A helix-borne phenylalanine, followed directly by two acidic residues and, a little further on, a pair of prolines, marked this site on a putative beta-lactamase-inhibitor-like, PepSY-like domain-containing protein from Bacteroidales. The binder was a nanobody.

Target sequence: MPAPISEFVSRYFPEQDVTEFGSTDDGYLVRLRNSAAITFNNNYYWLSINGYGGTLPQMLLFDEFPPALYEHLQAMEELNNVYAVSRDHRSYFVRLLDSDISYDIATGDITRKN

Starting nanobody: QVQLVETGGGLVQTGGSLRLSCKASGRTLSVNGVGWFRQAPGKERDFVAKINWSSGYTTYADSVKGRFTISRDNASNMVYLLMNNLKPEDTAVYYCAASLRGGTGYYLPEAYDYWGQGTQVTVSS

Predicted complex (target, then binder):
């Protein structure tokens, strides 16, 4: 398992064991004992983080989300309700308990979808 | 839409110290983190250090650990690189760069969306 990926897991999921590690043509998949899964591209950028019934760690949100997105979630009182996030070159897509949010990287625009 | 300006470069003797500054302006709340890179003549841009904007978490290249310190001032949108115990091999143009995305690829220049013009650091023997 590449060092950047193991550093990511140990920093944000320190009490979780890796139960699966796979590579594809397009990147890497990591699955944890608690069922959480992380995908990375070939340059070790995470693309998706899914708690699969669990919420995402607070340190991960604080470190990995743009400040405007983090502050928005904080103002909505939704930091403890983030179940998954994915991103591409344009946007973050955050799954909450009852809604989804998109965040446009270039403009900072936030859109809520119920 | 993020502008970055480096200052603080110059000529220093081996064993000396410099502090580089990076002023960020524009849409700074969109910035996940700021990194420093350096480029010696004929070489690629090499990762030096990164600081996450919100948390203040820091990461260093092995070649500078224990000698360089990255820090930030939230109120002024400033990022600093304190360089101690400088060596001739630290001679390079130093760039600050902002990433809107963050992540484990922080050591790659491709992870960074905005770049400063660079500041020259020259370490004489």

All structures and effects described here came from computation, not from experiment. Residues are numbered sequentially along each chain, not by an antibody scheme. Every mutation was in the nanobody, and each design was compared with the parent sequence, the best one up to that point.

At the start, the nanobody's CDR1 hydrogen-bonded to the target backbone, CDR2 lay against target Phe62, Pro67 and Arg11, and CDR3 reached target Tyr45, Arg87 and Ile105, among others.

## Design 1: position 54

The CDR2 mutation p.Ser54Leu was predicted to be neutral. Serine had rested against target Phe62, and leucine extended that contact to Pro67 and Tyr70. An aliphatic side chain suits such a nonpolar patch, but the added contact brought no clear gain, and the parent sequence stayed.

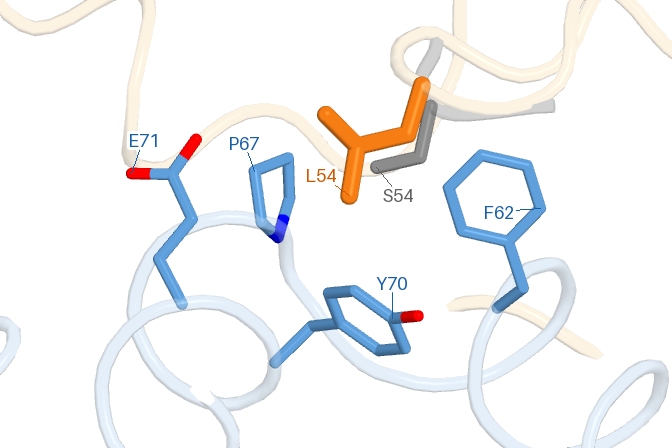
The p.Ser54Leu site, with the old side chain gray, the new one orange, and target Phe62, Pro67, Tyr70 and Glu71 blue. In every panel, a dashed line is a polar contact in that particular model; the text counts only contacts that most of the models share.

## Design 2: position 30

With p.Ser30Thr in CDR1, computed binding went up sharply. Serine had grazed target Pro66, Pro67, Tyr103 and Ile105; threonine touched just as lightly, leaving Pro67 and reaching Ala106, Thr107 and Gly108. Nanobody Asn32 settled against target Pro66, and Ser55 against Asp63, while hydrogen bonds from Asn32 to target Asp63 and from Gly103 to target Glu64 disappeared.

The branched side chain may have steadied the loop, though these small changes hardly explain so large a gain. This design became the parent sequence.

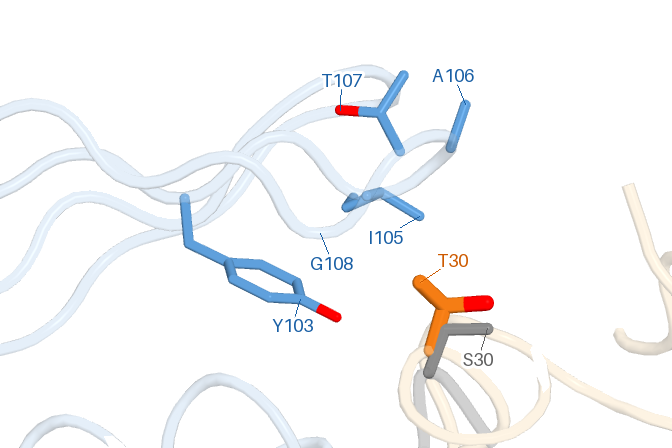
The p.Ser30Thr site beside target Tyr103, Ile105, Ala106, Thr107 and Gly108.

## Design 3: positions 53, 103 and 108

Together, p.Trp53Thr in CDR2 and p.Gly103Tyr and p.Leu108Phe in CDR3 were predicted to be strongly deleterious. Tryptophan had lain against target Pro67, which threonine only brushed. The new tyrosine hydrogen-bonded through its backbone to target Glu64, and phenylalanine kept leucine's contact with target Asn43, but nanobody Ser55 fitted less closely against Asp63. Aromatic rings pair well with proline, so losing the tryptophan may have mattered, although no mutation was tested alone.

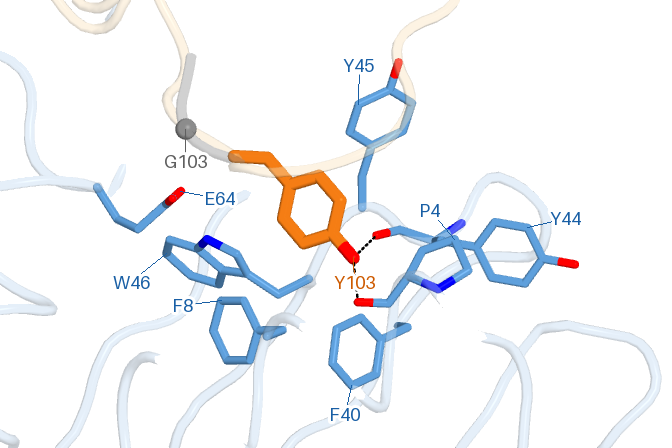
The p.Gly103Tyr site with target Phe8, Tyr44, Tyr45, Trp46 and Glu64.

## Design 4: positions 27, 32 and 103

Combining p.Arg27Leu and p.Asn32Tyr in CDR1 with p.Gly103Tyr sent computed binding far down. The complex could not be modelled reliably, so the new contacts were unknown. In the parent sequence, Arg27 and Asn32 had hydrogen-bonded to the backbone of target Thr107 and Glu64, respectively. Leucine cannot make such a side-chain bond and tyrosine has a very different reach, but the blame could not be apportioned.

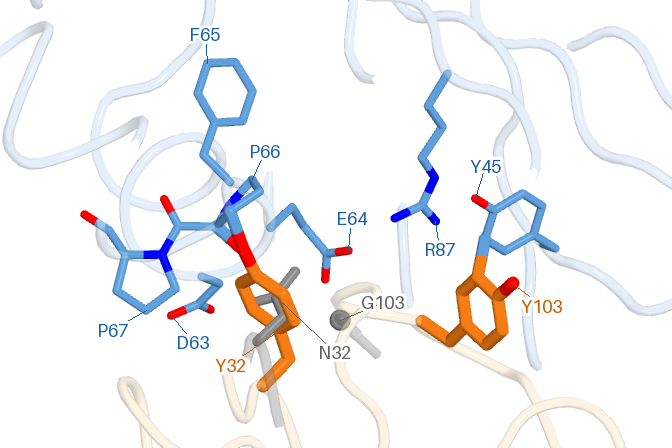
The p.Asn32Tyr and p.Gly103Tyr sites near target Asp63, Glu64, Pro66 and Arg87.

## Design 5: position 31

The CDR1 mutation p.Val31Thr was predicted to be highly deleterious. Valine had only skimmed target Pro67, and the variant had no dependable placement on the target. So slight a contact does not explain the loss. Since threonine resembles valine in shape but is polar, the loop may have needed a hydrophobic residue here to hold its conformation.

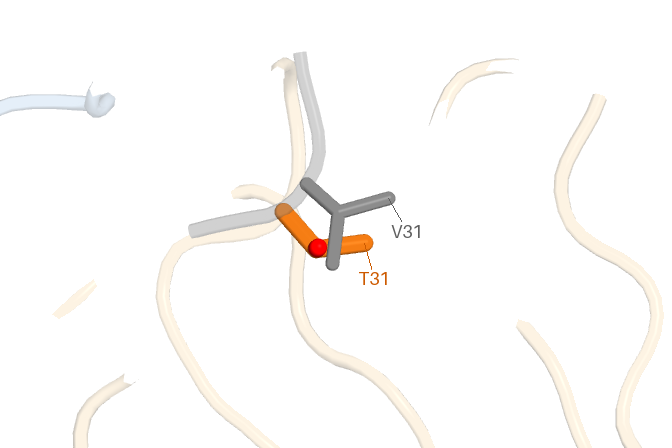
The p.Val31Thr site, with no target residue near enough to draw.

## Design 6: position 29

Computed binding went down steeply with p.Leu29Ser in CDR1. Leucine had leaned on target Ala68 and shared a backbone-to-backbone hydrogen bond with it; serine held neither interaction. Nanobody Asn32 also lost its hold on target Glu64 and Pro66, and Ser55 loosened against Asp63. The larger side chain probably helped seat the loop so that its backbone could pair with the target's.

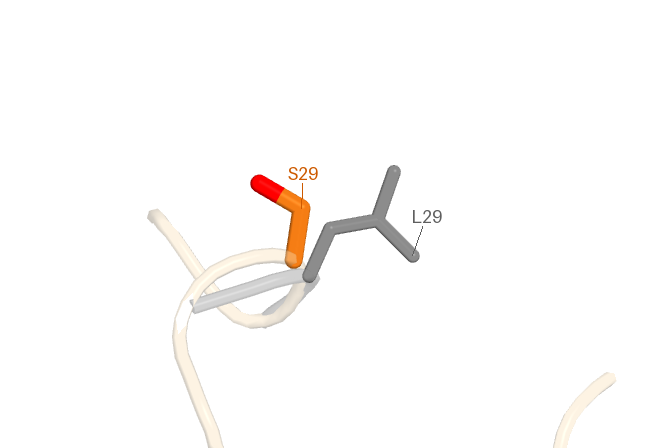
The p.Leu29Ser site, with the old binder overlaid on the new pose and no target residue in range.

## Design 7: position 27

On its own, p.Arg27Tyr was predicted to be deleterious. Arginine had run alongside target Thr107 and hydrogen-bonded to its backbone, whereas tyrosine found no lasting contact. A long, flexible hydrogen-bond donor seemed better able to reach this target loop than a rigid ring.

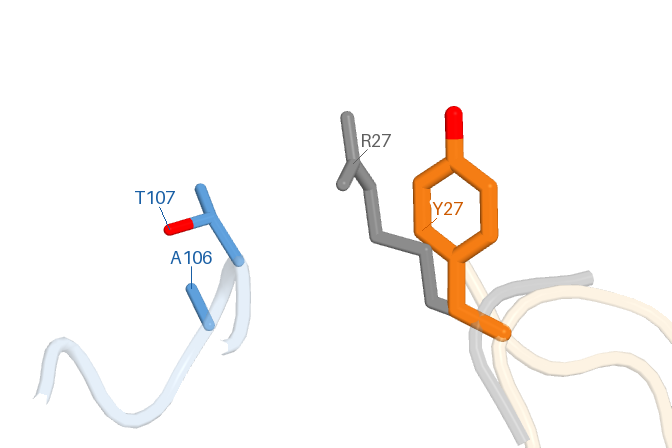
The p.Arg27Tyr site next to target Ala106 and Thr107.

## Design 8: positions 32, 55 and 106

Under p.Asn32Thr, p.Ser55Phe and p.Tyr106Met, one in each CDR, computed binding went down heavily. Threonine touched target Pro67 in place of asparagine's contacts with Glu64 and Pro66. Phenylalanine gave up serine's contacts with target Phe62 and Asp63, and methionine lost tyrosine's contact with target Tyr45.

The nanobody shifted. Its Gly103 and Leu108 picked up target Asp63 and Tyr45, but Leu29, Asn52 and Trp53 lost interactions with Ala68, Asp63 and Pro67, respectively. Any of the mutations could have contributed.

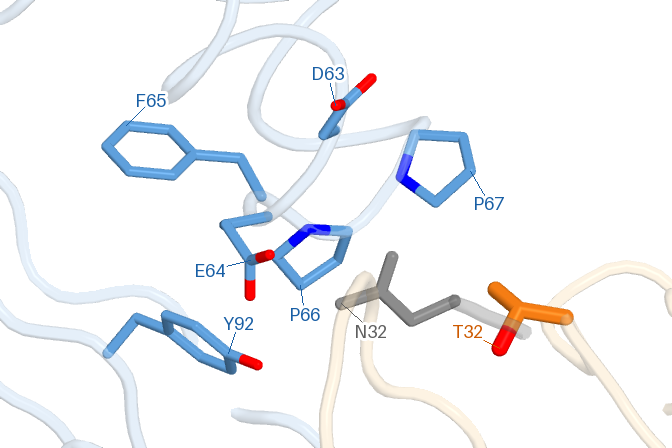
The p.Asn32Thr site with target Asp63, Glu64, Pro66 and Pro67.

## Design 9: position 54

The mutation p.Ser54Phe was predicted to be markedly deleterious. Serine's contact with target Phe62 gave way to a complex too uncertain to interpret. Leucine had been tolerated here, so the trouble was probably the bulk or rigidity of the ring rather than its hydrophobicity.

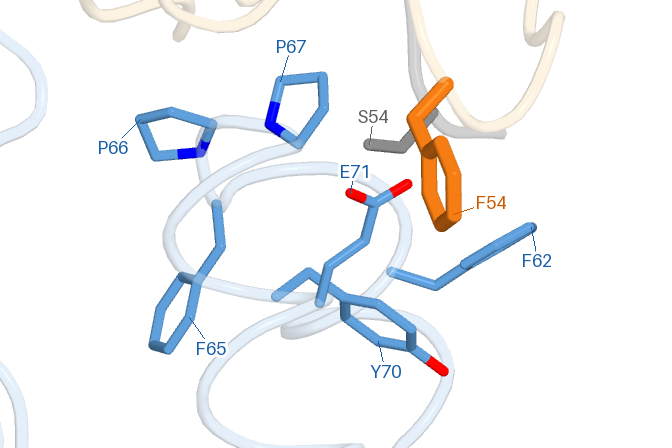
The p.Ser54Phe site facing target Phe62, Pro67 and Tyr70.

## Design 10: position 29

With p.Leu29Arg, computed binding went down. Arginine preserved the backbone hydrogen bond with target Ala68 and added a salt bridge to Glu71, but lost leucine's snug fit against Ala68, and nanobody Asn32 left target Pro66. Exposed salt bridges often yield little because both charges must shed water. Taken with the serine variant, this suggested that leucine's nonpolar contact was worth more.

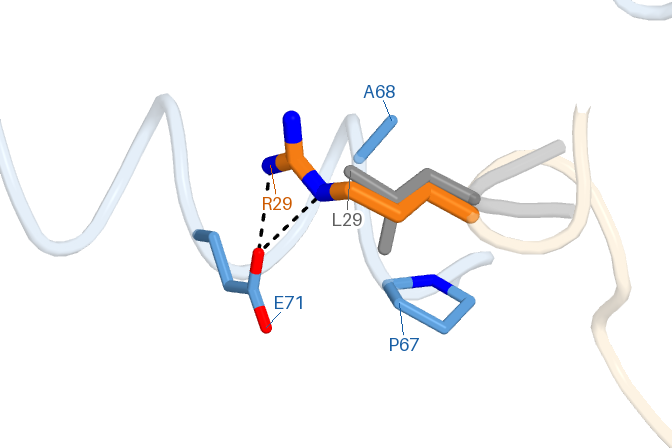
The p.Leu29Arg site with target Pro67, Ala68 and Glu71.

## Design 11: position 104

In CDR3, p.Thr104Gln left computed binding essentially unchanged. Threonine had lightly touched target Phe8, Tyr12 and Glu64. Glutamine nestled against Pro4, Phe8 and Tyr44, with hydrogen bonds to the backbones of Pro4 and Tyr44. Nanobody Asn32 traded its contact with target Pro66 for a bond to the Asp63 backbone, and Arg101 lost its backbone bonds to target Arg87 and Tyr92. Gains and losses apparently cancelled, and the mutation was not kept.

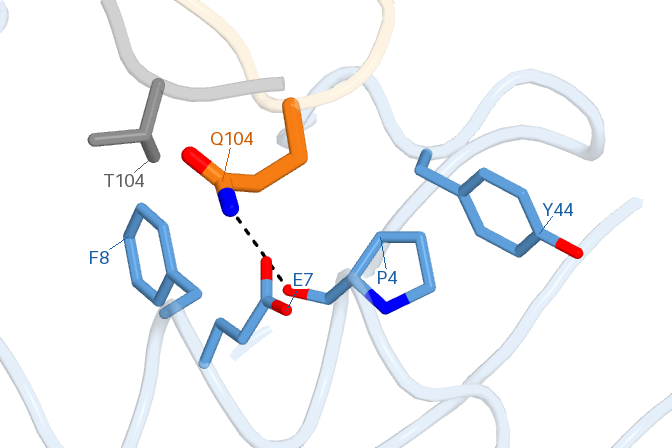
The p.Thr104Gln site near target Pro4, Phe8 and Tyr44, with the old binder overlaid on the new pose.

## Design 12: positions 32, 55 and 102

The set p.Asn32Ile, p.Ser55Val and p.Gly102Asp was predicted to be severely deleterious. No trustworthy arrangement of the complex emerged. Isoleucine and valine removed the polar groups that had bonded to target Glu64 and Asp63, while aspartate put a charge where glycine had skirted target Glu64 and Arg87. Each was a plausible cause, and none was isolated.

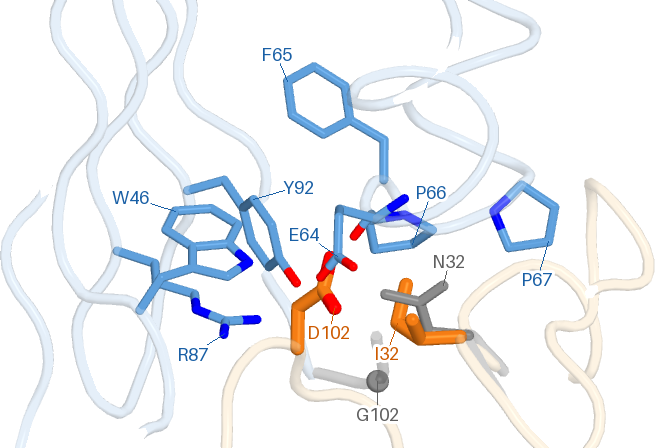
The p.Asn32Ile and p.Gly102Asp sites, overlaid on the earlier pose, near target Glu64, Pro66, Arg87 and Tyr92.

## Design 13: positions 33, 52 and 54

When p.Gly33Ala in CDR1 joined p.Asn52Ser and p.Ser54Leu in CDR2, computed binding went up. Position 33 had no persistent target contact before or after. Asn52 had hydrogen-bonded to the backbone of target Asp63, which serine merely grazed, and Leu54 added target Tyr70 to the existing Phe62 contact.

Leucine alone had been neutral in the starting sequence, so the gain could not simply be credited to it; the mutations may have adjusted the loops together. All three entered the parent sequence, alongside Thr30.

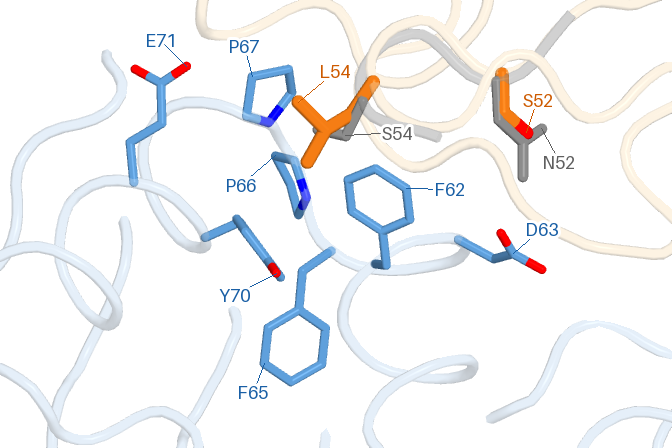
The p.Ser54Leu and p.Asn52Ser sites with target Phe62, Asp63, Pro67 and Tyr70.

## Design 14: position 102

The CDR3 mutation p.Gly102Lys drove computed binding far down. Glycine had sat at the edge of target Arg87, and the lysine variant could not be placed with any certainty. Charge repulsion was possible, but the design containing aspartate here had also fared badly, so limited room or a need for glycine's flexibility could account for both.

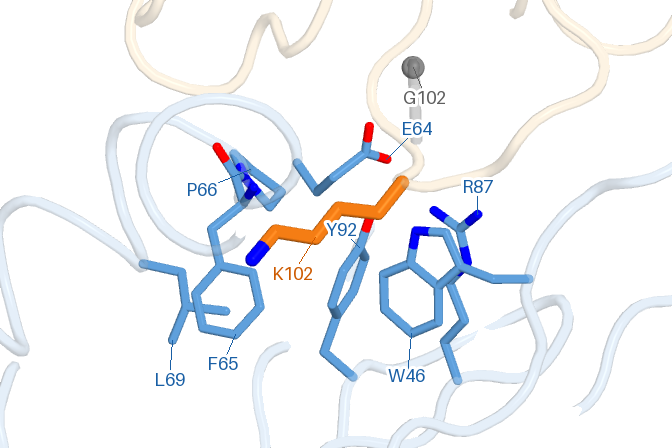
The p.Gly102Lys site, overlaid on the earlier pose, among target Trp46, Glu64, Arg87 and Tyr92.

## Design 15: positions 101, 106 and 108

The CDR3 mutations p.Arg101Ile, p.Tyr106Arg and p.Leu108Phe were jointly predicted to be deleterious. Isoleucine retained the backbone bonds to target Arg87 and Tyr92 and the contact with Ile105, and phenylalanine still met target Asn43. Nanobody Tyr106 had lain against target Tyr45 and Arg87, hydrogen-bonding to the latter. Arginine kept only the Tyr45 contact and brought positive charge close to Arg87, a likely but unproven source of the loss.

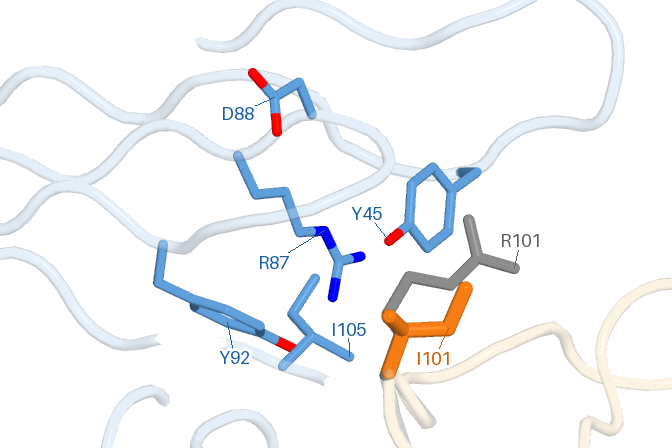
The p.Arg101Ile site with target Tyr45, Arg87, Tyr92 and Ile105.

## Design 16: position 55

Tested alone, p.Ser55Phe was predicted to be strongly deleterious. Serine had tucked against target Phe62 and Asp63 and hydrogen-bonded to Asp63; phenylalanine made no stable contact, and the nanobody moved. Its Leu29 left target Ala68, and Asn32 lost its bond to Glu64. Nanobody Gly103 and Arg101 gained bonds to target Asp63 and Tyr45, but Arg101 also approached the like-charged Arg87. The position appeared to need a small polar side chain, consistent with designs 8 and 12.

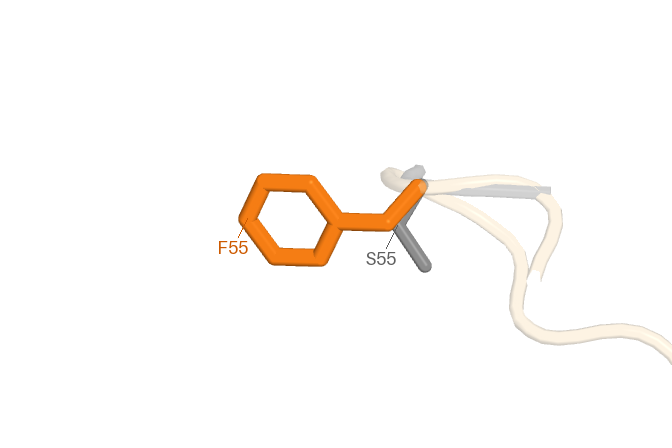
The p.Ser55Phe site, with the old binder overlaid on the new pose and no target residue close enough to show.

## What the target wants

Design 13 was the best overall, carrying p.Ser30Thr, p.Gly33Ala, p.Asn52Ser and p.Ser54Leu. Its computed binding was far above that of the start, and its interface was modelled with confidence.

Final nanobody: QVQLVETGGGLVQTGGSLRLSCKASGRTLTVNAVGWFRQAPGKERDFVAKISWLSGYTTYADSVKGRFTISRDNASNMVYLLMNNLKPEDTAVYYCAASLRGGTGYYLPEAYDYWGQGTQVTVSS

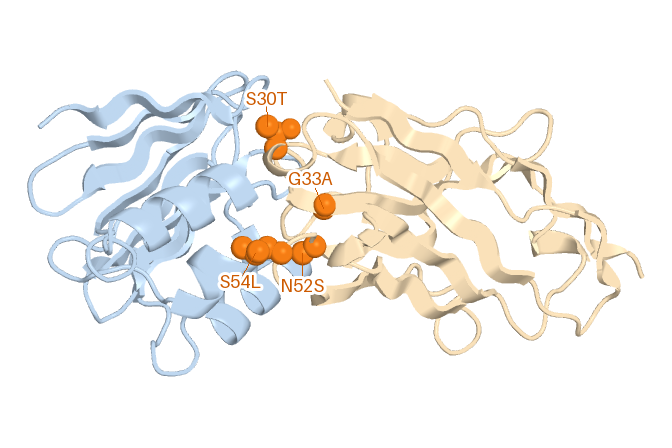
The final complex, with the target pale blue, the nanobody pale orange and the side chains that differ from the start as orange spheres.

The predictions favored a nanobody that gripped the target stretch from Phe62 to Tyr70. In CDR1, that meant nonpolar Leu29 against target Ala68, threonine at 30, valine at 31, and the hydrogen-bond donor Arg27 reaching the target's Thr107 backbone. In CDR2, it meant small, polar Ser55 at target Asp63, with leucine accommodated at 54 beside Phe62 and Tyr70. CDR3 did best with glycine at 102, while 104 accepted threonine or glutamine.

Asn32 at target Glu64, Trp53 on target Pro67 and Tyr106 between target Tyr45 and Arg87 also looked worth keeping, though they were changed only in combinations. The predictions argued against aromatic rings at 27, 54 and 55, polar replacements at 29 and 31, and new positive charge near target Arg87.